# Designing a minibinder against a bacterial DUF4279 domain

An arginine on one of the target's strands lies amid the acidic and hydrophobic side chains of a 63-residue minibinder. Around it, the site on this bacterial DUF4279 domain-containing protein offers more arginines, an aromatic patch and a small polar loop.

Target sequence: MAAFDHSLVTLRFFGDDLLPEEVSALLGATPTASHHKGQEIRGSQSGSVRTARTGSWRLSAPRREPEDLEAQIFEILDQLTGDLAVWQSLARFRPDLFCGLFMGSSNGGVSLSPRALLAIGERGIELGLDIYEADEEVRNAQRQ

Starting binder sequence: MKFEWIREGSPIYKMSENVYRVYDPETGIYYIINLKTNEVFSTEYLDEAVEIADELIEELEEQ

Backbone model:
């Protein structure tokens, strides 16, 4: 088993006054998904509809199996402006990297280089880790 | 359980007493279930699934 089975990474911005087209123009990329506050959101496979509580702008990296968190972070950031003044102008939207990490065993680690940490930090991006334990079949086998 | 429509083997995550998240690995779709209202929401993005769950939990706590 690999230490982490796969990883998912999404850069996100949120704000009641967030205008997706404005964020796209400033960052220089088309988002994976975006909503304005009050927009009705329909799921791809279900009938229930939500109303967006706030505006949002999301850019996801392709899923990586096995895990490669740092590669996914740069796949996102390399599409976007390097102009830190632009990033400062968007700081009110509290950008974050939502990182889904799926364990492949009872323990494991992942590292981010100094270069990645600087890139995240100088853009004012919060790093959020959403870590999932290995599925029950794997955990049971490892206990024996 | 009242989730018989869920494909066998789909991971189920209890987010709160009344909010569950289900992942269908064959389609890549996340379902977010509100047991109090019987509403089911869906998305192909994990972070949106977490956001939906958080919003539902917040709404239920306000009641």
């Amino acid at each position: 088993m690999a230490a982490f089975d796969h990883s998912l990474v999404t850069l996100r911005f949120f704000g009641d006054d967030l205008l997706p087209e404005e964020v796209s123009a400033l960052l220089g990329a088309t988002p994976t998904a975006s909503h304005h506050k009050g927009q009705e959101i329909r799921g791809s496979q279900s009938g229930s509809v939500r109303t967006a509580r706030t505006g949002s702008w999301r850019l996801s990296a392709p899923r990586r199996e096995p895990e490669d968190l740092e590669a996914q972070i740069f796949e996102i950031l390399d599409q976007l402006t390097g102009d830190l003044a632009v990033w400062q102008s968007l700081a009110r939207f509290r950008p974050d990297l939502f990182c889904g990490l799926f364990m492949g065993s009872s323990n494991g680690g992942v590292s981010l280089s100094p270069r990645a940490l600087l890139a995240i930090g100088e853009r004012g991006i919060e790093l959020g880790l959403d870590i999932y334990e290995a599925d029950e079949e794997v955990r049971n086998a490892q206990r024996q | 359980m009242k989730f018989e429509w869920i494909r066998e083997g789909s991971p189920i995550y209890k987010m709160s007493e009344n909010v569950y998240r289900v992942y269908d690995p064959e389609t890549g779709i996340y379902y977010i279930i509100n047991l109090k209202t019987n509403e089911v929401f869906s998305t192909e993005y994990l972070d949106e699934a977490v956001e939906i769950a958080d919003e539902l939990i917040e709404e239920l706590e306000e009641q």

All structures here are models, and the effects on binding are computed estimates that no experiment has tested. Substitutions are always in the binder, and each variant is compared with the working design, the best so far.

## The helix and strands facing the arginines

The first variant combines Ile52Val and Glu59Lys in the binder's helix, where Ile52 rests against target Arg50 and Glu59 pairs with target Arg53. Predicted affinity holds steady, so the starting design stays. Valine still reaches Arg50, while lysine finds no lasting partner, suggesting that this outlying salt bridge is dispensable.

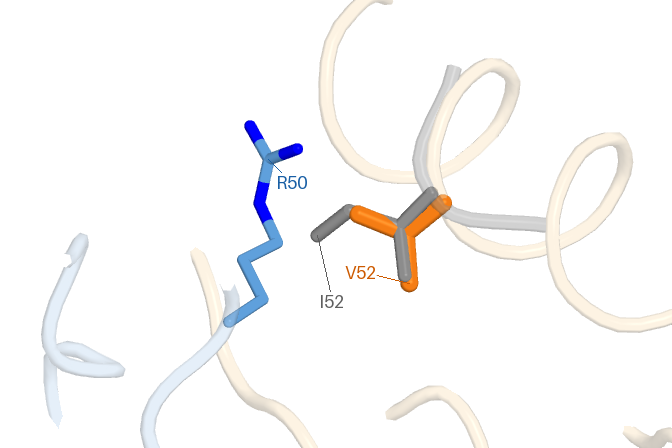
Ile52Val beside target Arg50, with the old side chain gray, the new one orange and target residues blue. Here and below, any dashes link polar atoms that lie close in one sampled model; the text follows the consensus of the predictions, so the two can differ.

Tyr31Ile replaces a strand residue lying against target Gln45, and Glu48Ser removes a helix salt bridge to target Arg50. Predicted affinity is about the same. Both new side chains only graze the target, but binder Glu55 gains a salt bridge to target Arg53, which may compensate.

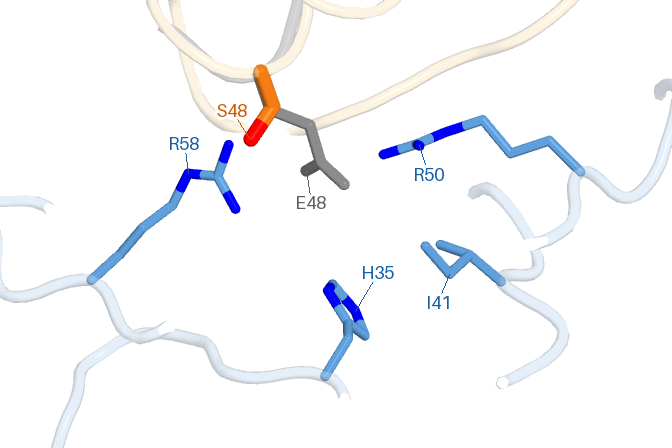
Glu48Ser with target His35, Ile41, Arg50 and Arg58.

Next come Phe41Met and Asp47Glu. Phe41, on the binder's fourth strand, covers target Ser48 and Arg50. Asp47, early in the helix, sits against target Thr10 and Phe98 and forms salt bridges with Arg12 and Arg58. Predicted affinity falls sharply, and no reliable complex emerges. Both changes look conservative, but a flat ring or a short acid may fit where a longer, more flexible chain cannot.

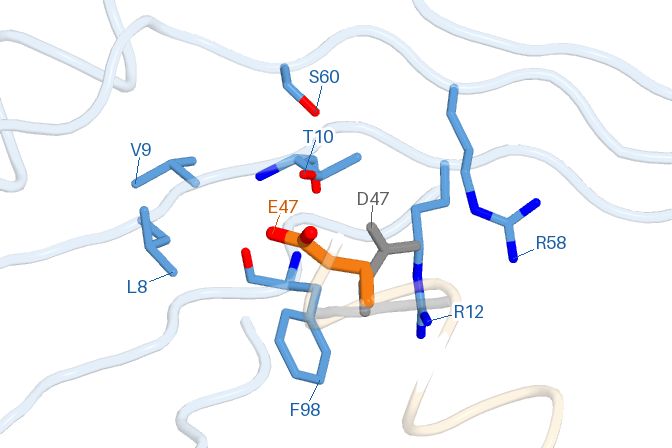
Asp47Glu overlaid on the earlier pose, near target Thr10, Arg12, Arg58 and Phe98.

## The aromatic patch and neighboring loops

Met15Arg changes a first-strand residue with no steady contact, while Leu46Phe changes a helix residue nestled among target Leu8, Phe98, Phe102 and Tyr132. Predicted affinity rises, and this becomes the working design. Phenylalanine keeps those neighbors and also reaches target Gly100, whose lack of a side chain probably leaves room for a ring. Arg15 has no partner here, so better packing is the likelier explanation.

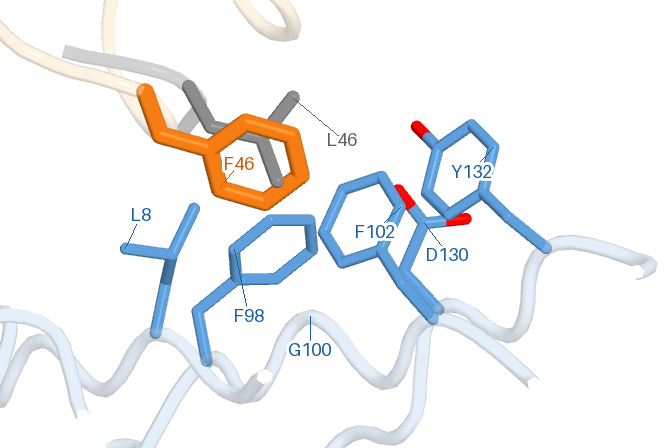
Leu46Phe among target Leu8, Phe98, Gly100, Phe102 and Tyr132.

Ser42Ala removes a fourth-strand hydroxyl that hydrogen-bonds to the backbone of target Gln45, and Val50Ile enlarges a helix residue touching target Phe98. The result is a steep fall in predicted affinity, with no dependable binding mode. Alanine cannot supply that hydrogen bond, and isoleucine may crowd the ring; either could be responsible.

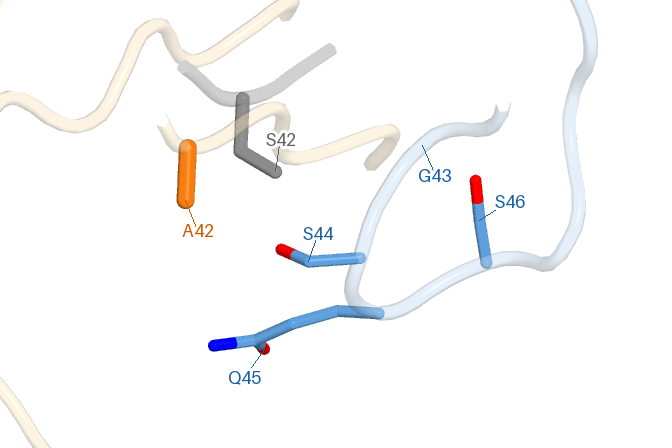
Ser42Ala beside the target segment from Gly43 to Ser46.

Tyr45Lys alters the loop before the binder's helix, where tyrosine contacts target Thr32 and Ala33 and hydrogen-bonds to the Thr32 backbone. Its companion, Glu58Trp, removes a salt bridge to target Arg53. Predicted affinity falls a long way, and the binder cannot be placed with confidence. Adding a positive charge while removing a negative one plausibly suits this arginine-rich surface poorly.

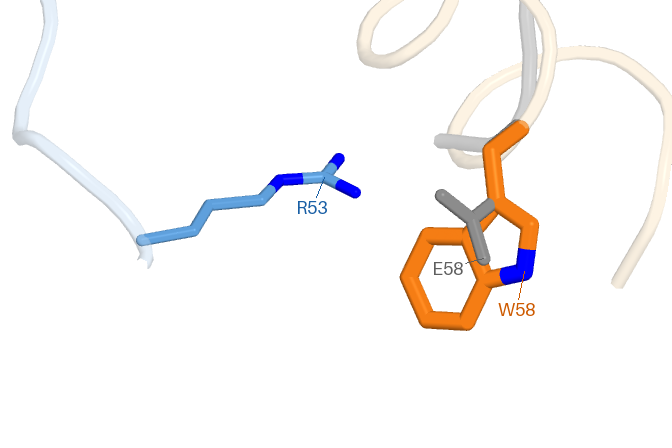
Glu58Trp overlaid on the earlier pose, beside target Arg53.

## The flanks and the start of the helix

Tyr13Asp replaces a first-strand ring touching target Tyr132, and Glu48Ile removes the acid paired with target Arg50. Predicted affinity hardly moves. Asp13 only brushes Tyr132, and Ile48 leans on target Arg58. Binder Glu51 now pairs with Arg50, so a neighboring acid may be covering the loss.

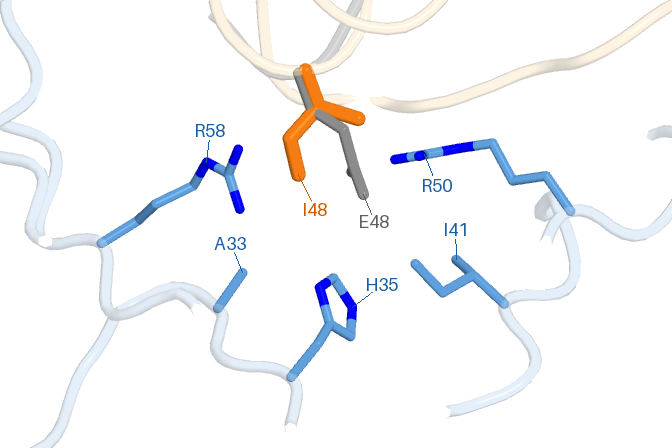
Glu48Ile with target His35, Ile41, Arg50 and Arg58.

Ile29Thr and Tyr45Thr shrink residues that contact target Gln45 and the Thr32–Ala33 stretch, respectively. This leaves predicted affinity essentially unchanged. The threonines still touch Gln45 and Thr32, and binder Glu44 gains a hydrogen bond to target Ser44. Neither position seems to demand a large side chain.

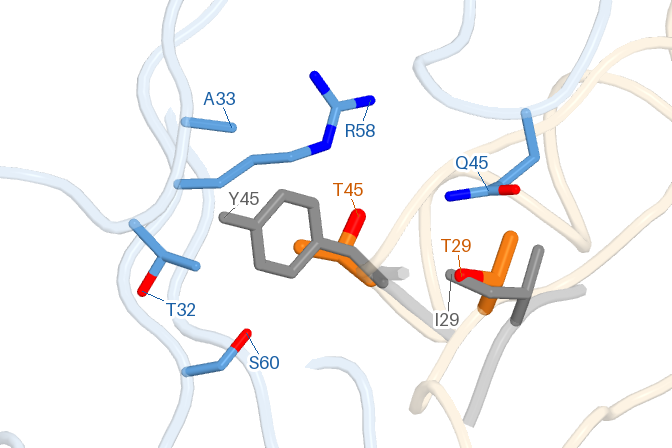
Tyr45Thr and Ile29Thr with target Thr32, Ala33 and Gln45.

Asp47Val and Glu48Asn neutralize adjacent helix acids, which pair with target Arg58 and Arg50, respectively. Predicted affinity falls heavily, and modeling yields no trustworthy complex. Because position 48 has already tolerated uncharged residues, suspicion rests mainly on the loss of Asp47.

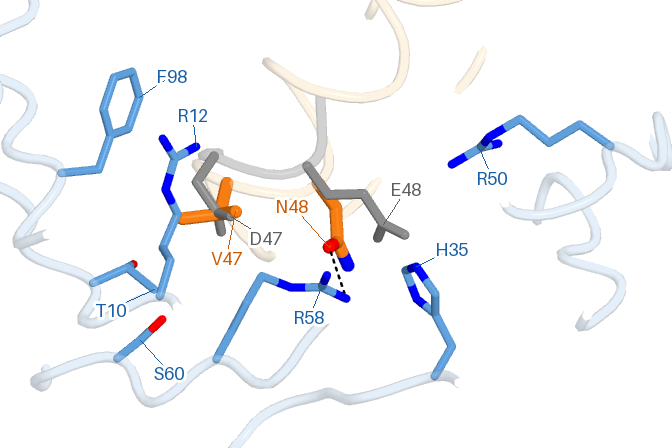
Asp47Val and Glu48Asn near target Arg12, Arg50, Arg58 and Phe98.

## The polar loop and the sheet's other contacts

Arg21Lys changes a second-strand residue hydrogen-bonded to target Tyr132, while Ser42Asp changes the serine bonded to the backbone of target Gln45. Predicted affinity rises, and both substitutions are carried forward. Lysine preserves the Tyr132 bond. Aspartate engages the backbone of target Ser44, Gln45 and Ser46, plus the Ser46 side chain, as expected of a carboxylate cupped by hydrogen-bond donors. That network probably helps, though binder Arg15 also gains a salt bridge to target Asp130, and binder Tyr13 now reaches target Phe102.

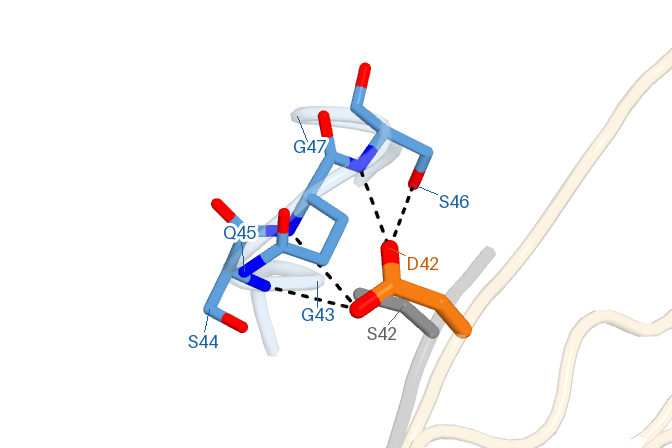
Ser42Asp beside the target segment from Gly43 to Gly47.

Tyr13Val shortens the residue against target Phe102 and Tyr132, and Glu51Tyr replaces a helix acid that now just skims target Phe14. Predicted affinity falls. Tyr51 does settle against Phe14, but Val13 misses Phe102, and binder Glu55 loses its salt bridge to target Arg53. The losses may outweigh the added packing.

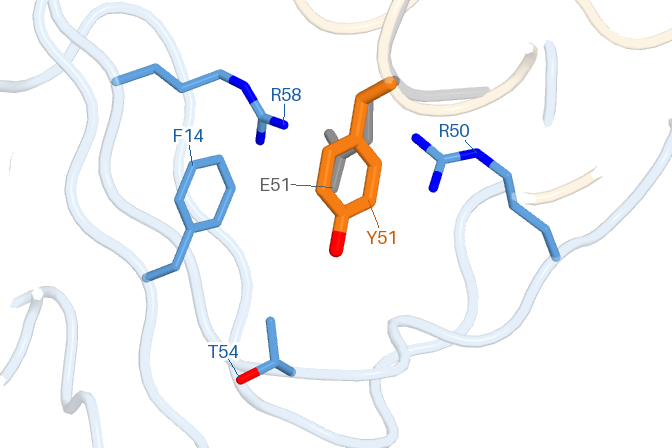
Glu51Tyr with target Phe14, Arg50 and Arg58.

Arg7Lys changes a loop residue with no stable target contact, and Tyr31Gln replaces the ring against target Gln45. No real change in predicted affinity follows, and neither is kept. Lys7 remains unengaged and Gln31 makes only glancing contact, again suggesting that this ring contributes little.

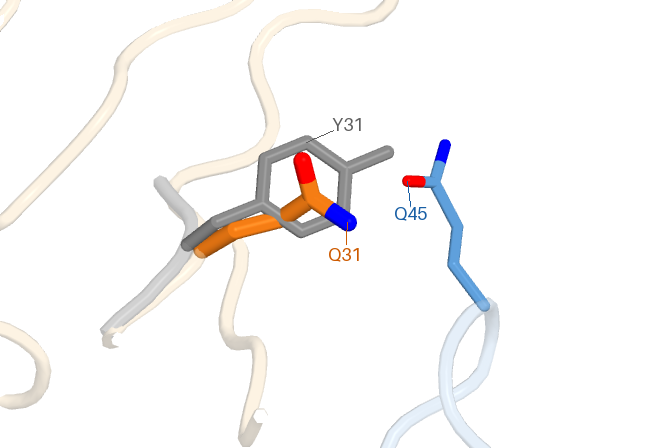
Tyr31Gln beside target Gln45.

Tyr31Gln returns, again replacing the ring against target Gln45, now with Glu51Met at the position skimming target Phe14. Predicted affinity rises, giving a new working design. Gln31 still hardly reaches the target, while Met51 lies against Phe14. Since Tyr31Gln made no evident difference alongside Arg7Lys, methionine is the likely contributor, its flexible nonpolar chain suiting an aromatic surface.

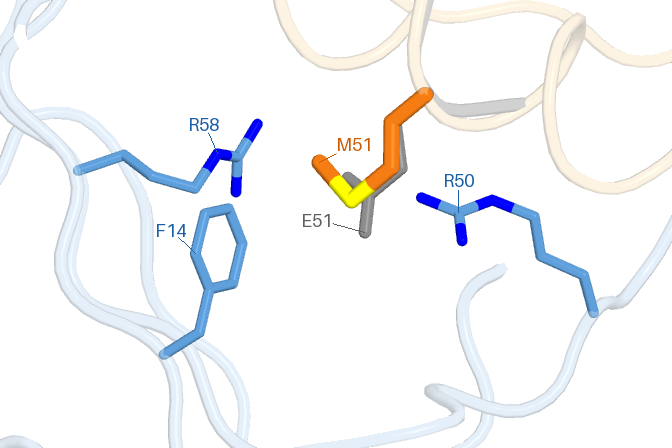
Glu51Met with target Phe14, Arg50 and Arg58.

## Charges across the interface

Tyr45Arg replaces the ring on target Thr32 and Ala33, and Asp47Asn neutralizes the acid paired with target Arg12 and Arg58. Predicted affinity falls drastically, with no convincing arrangement of the complex. Asparagine keeps roughly aspartate's shape but cannot form salt bridges, and a new arginine nearby may add repulsion.

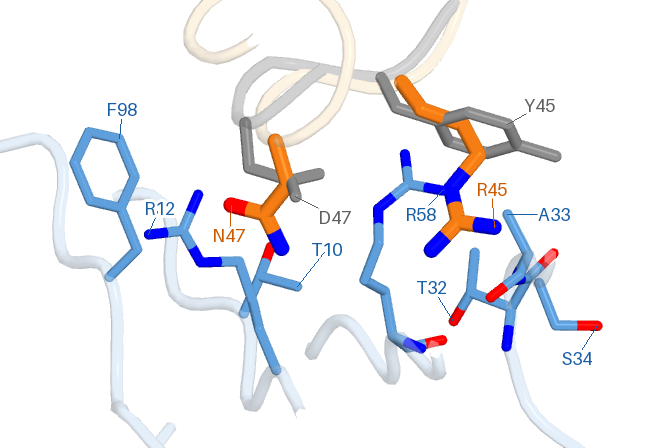
Tyr45Arg and Asp47Asn overlaid on the earlier pose, near target Arg12, Thr32, Ala33 and Arg58.

Arg15Ala removes the salt bridge to target Asp130, while Glu48Val removes those to target Arg50 and Arg58. Here predicted affinity falls. Ala15 loses touch with the target, Val48 merely rests on Arg58, and binder Met51 slips off target Phe14. Given the earlier tolerance at position 48, Arg15 may matter, or Glu48 may count for more now that the acid at 51 is gone.

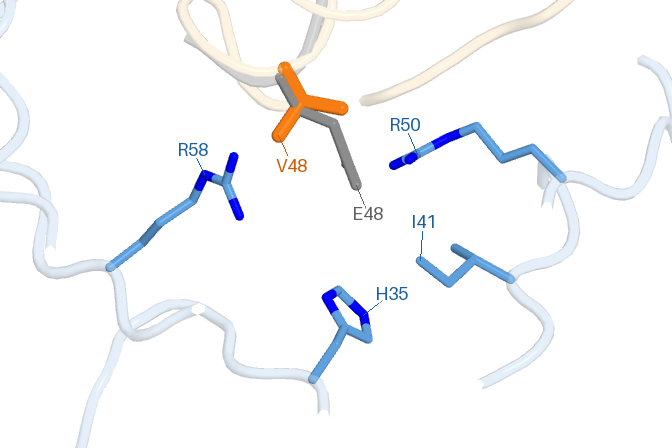
Glu48Val with target His35, Ile41, Arg50 and Arg58.

Glu48Arg reverses the charge facing target Arg50 and Arg58, and Met51Leu branches the side chain on target Phe14. The fall in predicted affinity is large, and the binder finds no well-defined position. Repulsion among arginines is the simplest explanation, although leucine may also fit poorly.

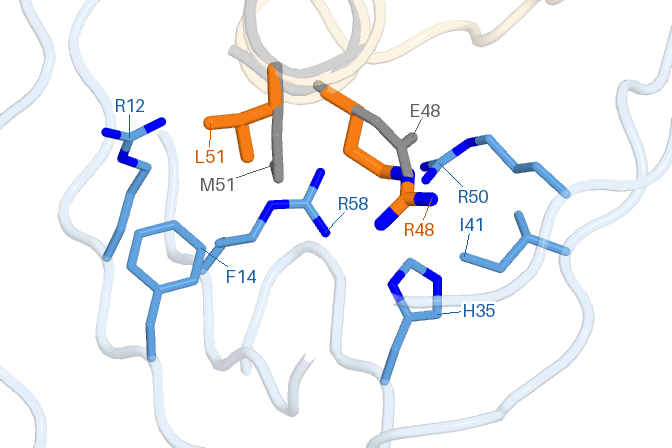
Glu48Arg and Met51Leu overlaid on the earlier pose, near target Phe14, Arg50 and Arg58.

## The fourth strand, the helix and their surroundings

Asp42Asn neutralizes the residue held by the target's Ser44–Ser46 loop, and Phe46Trp enlarges the ring in the aromatic patch. Predicted affinity falls. Asn42 keeps the backbone bonds but loses the one to the Ser46 side chain. Trp46 hydrogen-bonds to target Tyr132 yet leaves Phe102, and binder Asp47 parts from target Arg12. The bulkier ring may displace the helix.

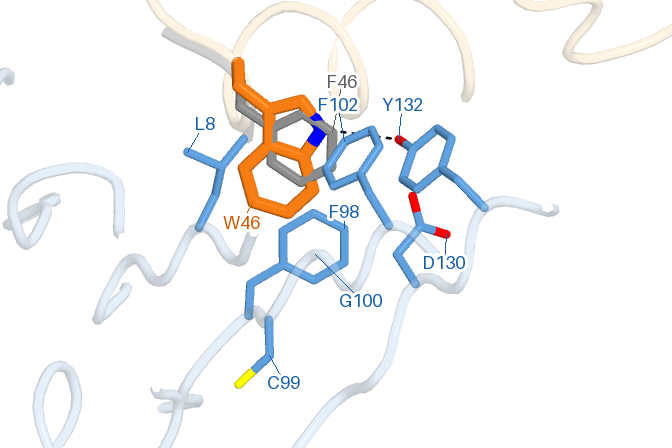
Phe46Trp among target Leu8, Phe98, Cys99, Gly100, Phe102 and Tyr132.

Tyr13Glu and Phe41Lys put charges in place of rings, the first touching target Phe102 and Tyr132, the second target Ser48 and Arg50. Predicted affinity falls markedly. Glu13 retains only Tyr132, Lys41 scarcely meets the target, and binder Lys21 loses its hydrogen bond to Tyr132. Lost packing and a positive charge near Arg50 probably both hurt.

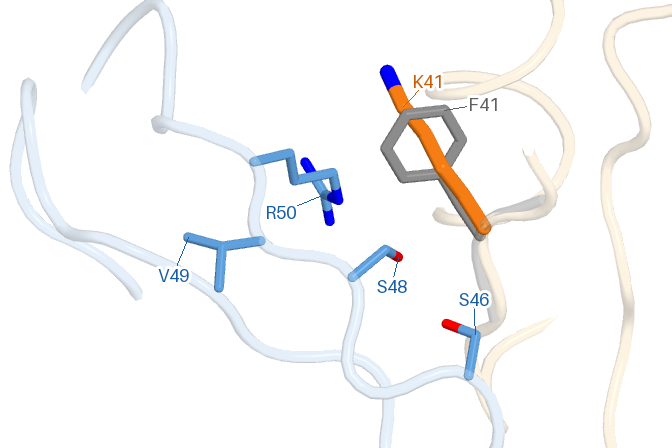
Phe41Lys with target Ser46, Ser48, Val49 and Arg50.

Gln31Arg lengthens a residue grazing target Gln45, and Glu55Ser shortens a helix acid lying against target Arg53. Predicted affinity falls steeply. Arg31 gains a hydrogen bond to Gln45, while Ser55 nearly loses Arg53 and binder Glu48 no longer rests on target Arg58. These modest contact changes do not explain so large an effect, though the added net positive charge may contribute.

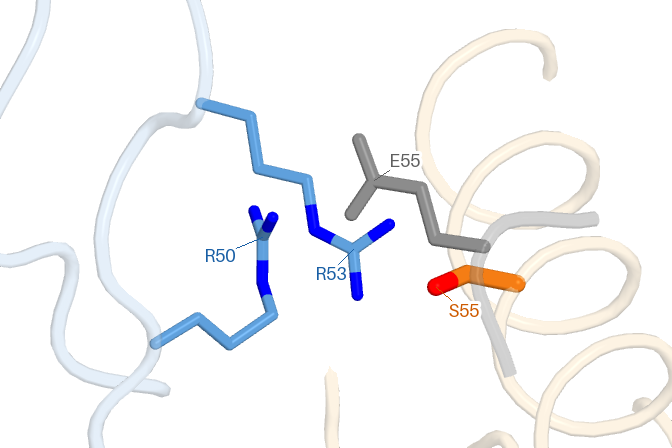
Glu55Ser with target Arg50 and Arg53.

## The resulting design

The best design carries Met15Arg, Arg21Lys, Tyr31Gln, Ser42Asp, Leu46Phe and Glu51Met. Its predicted affinity is far above that of the starting binder, and its interface is modeled with confidence.

Final binder sequence: MKFEWIREGSPIYKRSENVYKVYDPETGIYQIINLKTNEVFDTEYFDEAVMIADELIEELEEQ

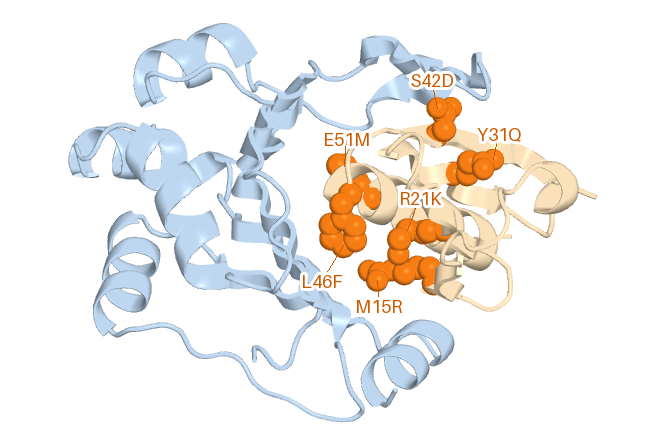
The final complex, with the target pale blue, the binder pale orange and side chains that differ from the start as orange spheres.

## What this target wants from a binder

The predictions favor hydrophobic packing framed by well-placed acids, although paired substitutions leave individual contributions uncertain. For packing, they favor phenylalanine at binder position 46 in the patch around target Phe98, with valine beside it at 50. Methionine at 51 suits target Phe14, phenylalanine at 41 covers target Arg50, and tyrosine at 13 reaches target Phe102 and Tyr132.

Among polar contacts, the models prefer aspartate at binder position 42 for the target's Ser44–Ser46 loop and aspartate at 47 for target Arg12 and Arg58; every variant altering Asp47 fares far worse. Binder Glu48, Glu55 and Glu58 face the target's arginines, while Arg15 pairs with target Asp130 and Lys21 bonds to target Tyr132.

Binder positions 7, 29, 31, 45, 52 and 59 each tolerate some change. The predictions argue against positive charges at 41, 45 or 48 and against stripping acids from the middle of the helix without compensation. They also caution against extra bulk at 46 or 50, and against trusting a new contact that comes at the cost of existing ones.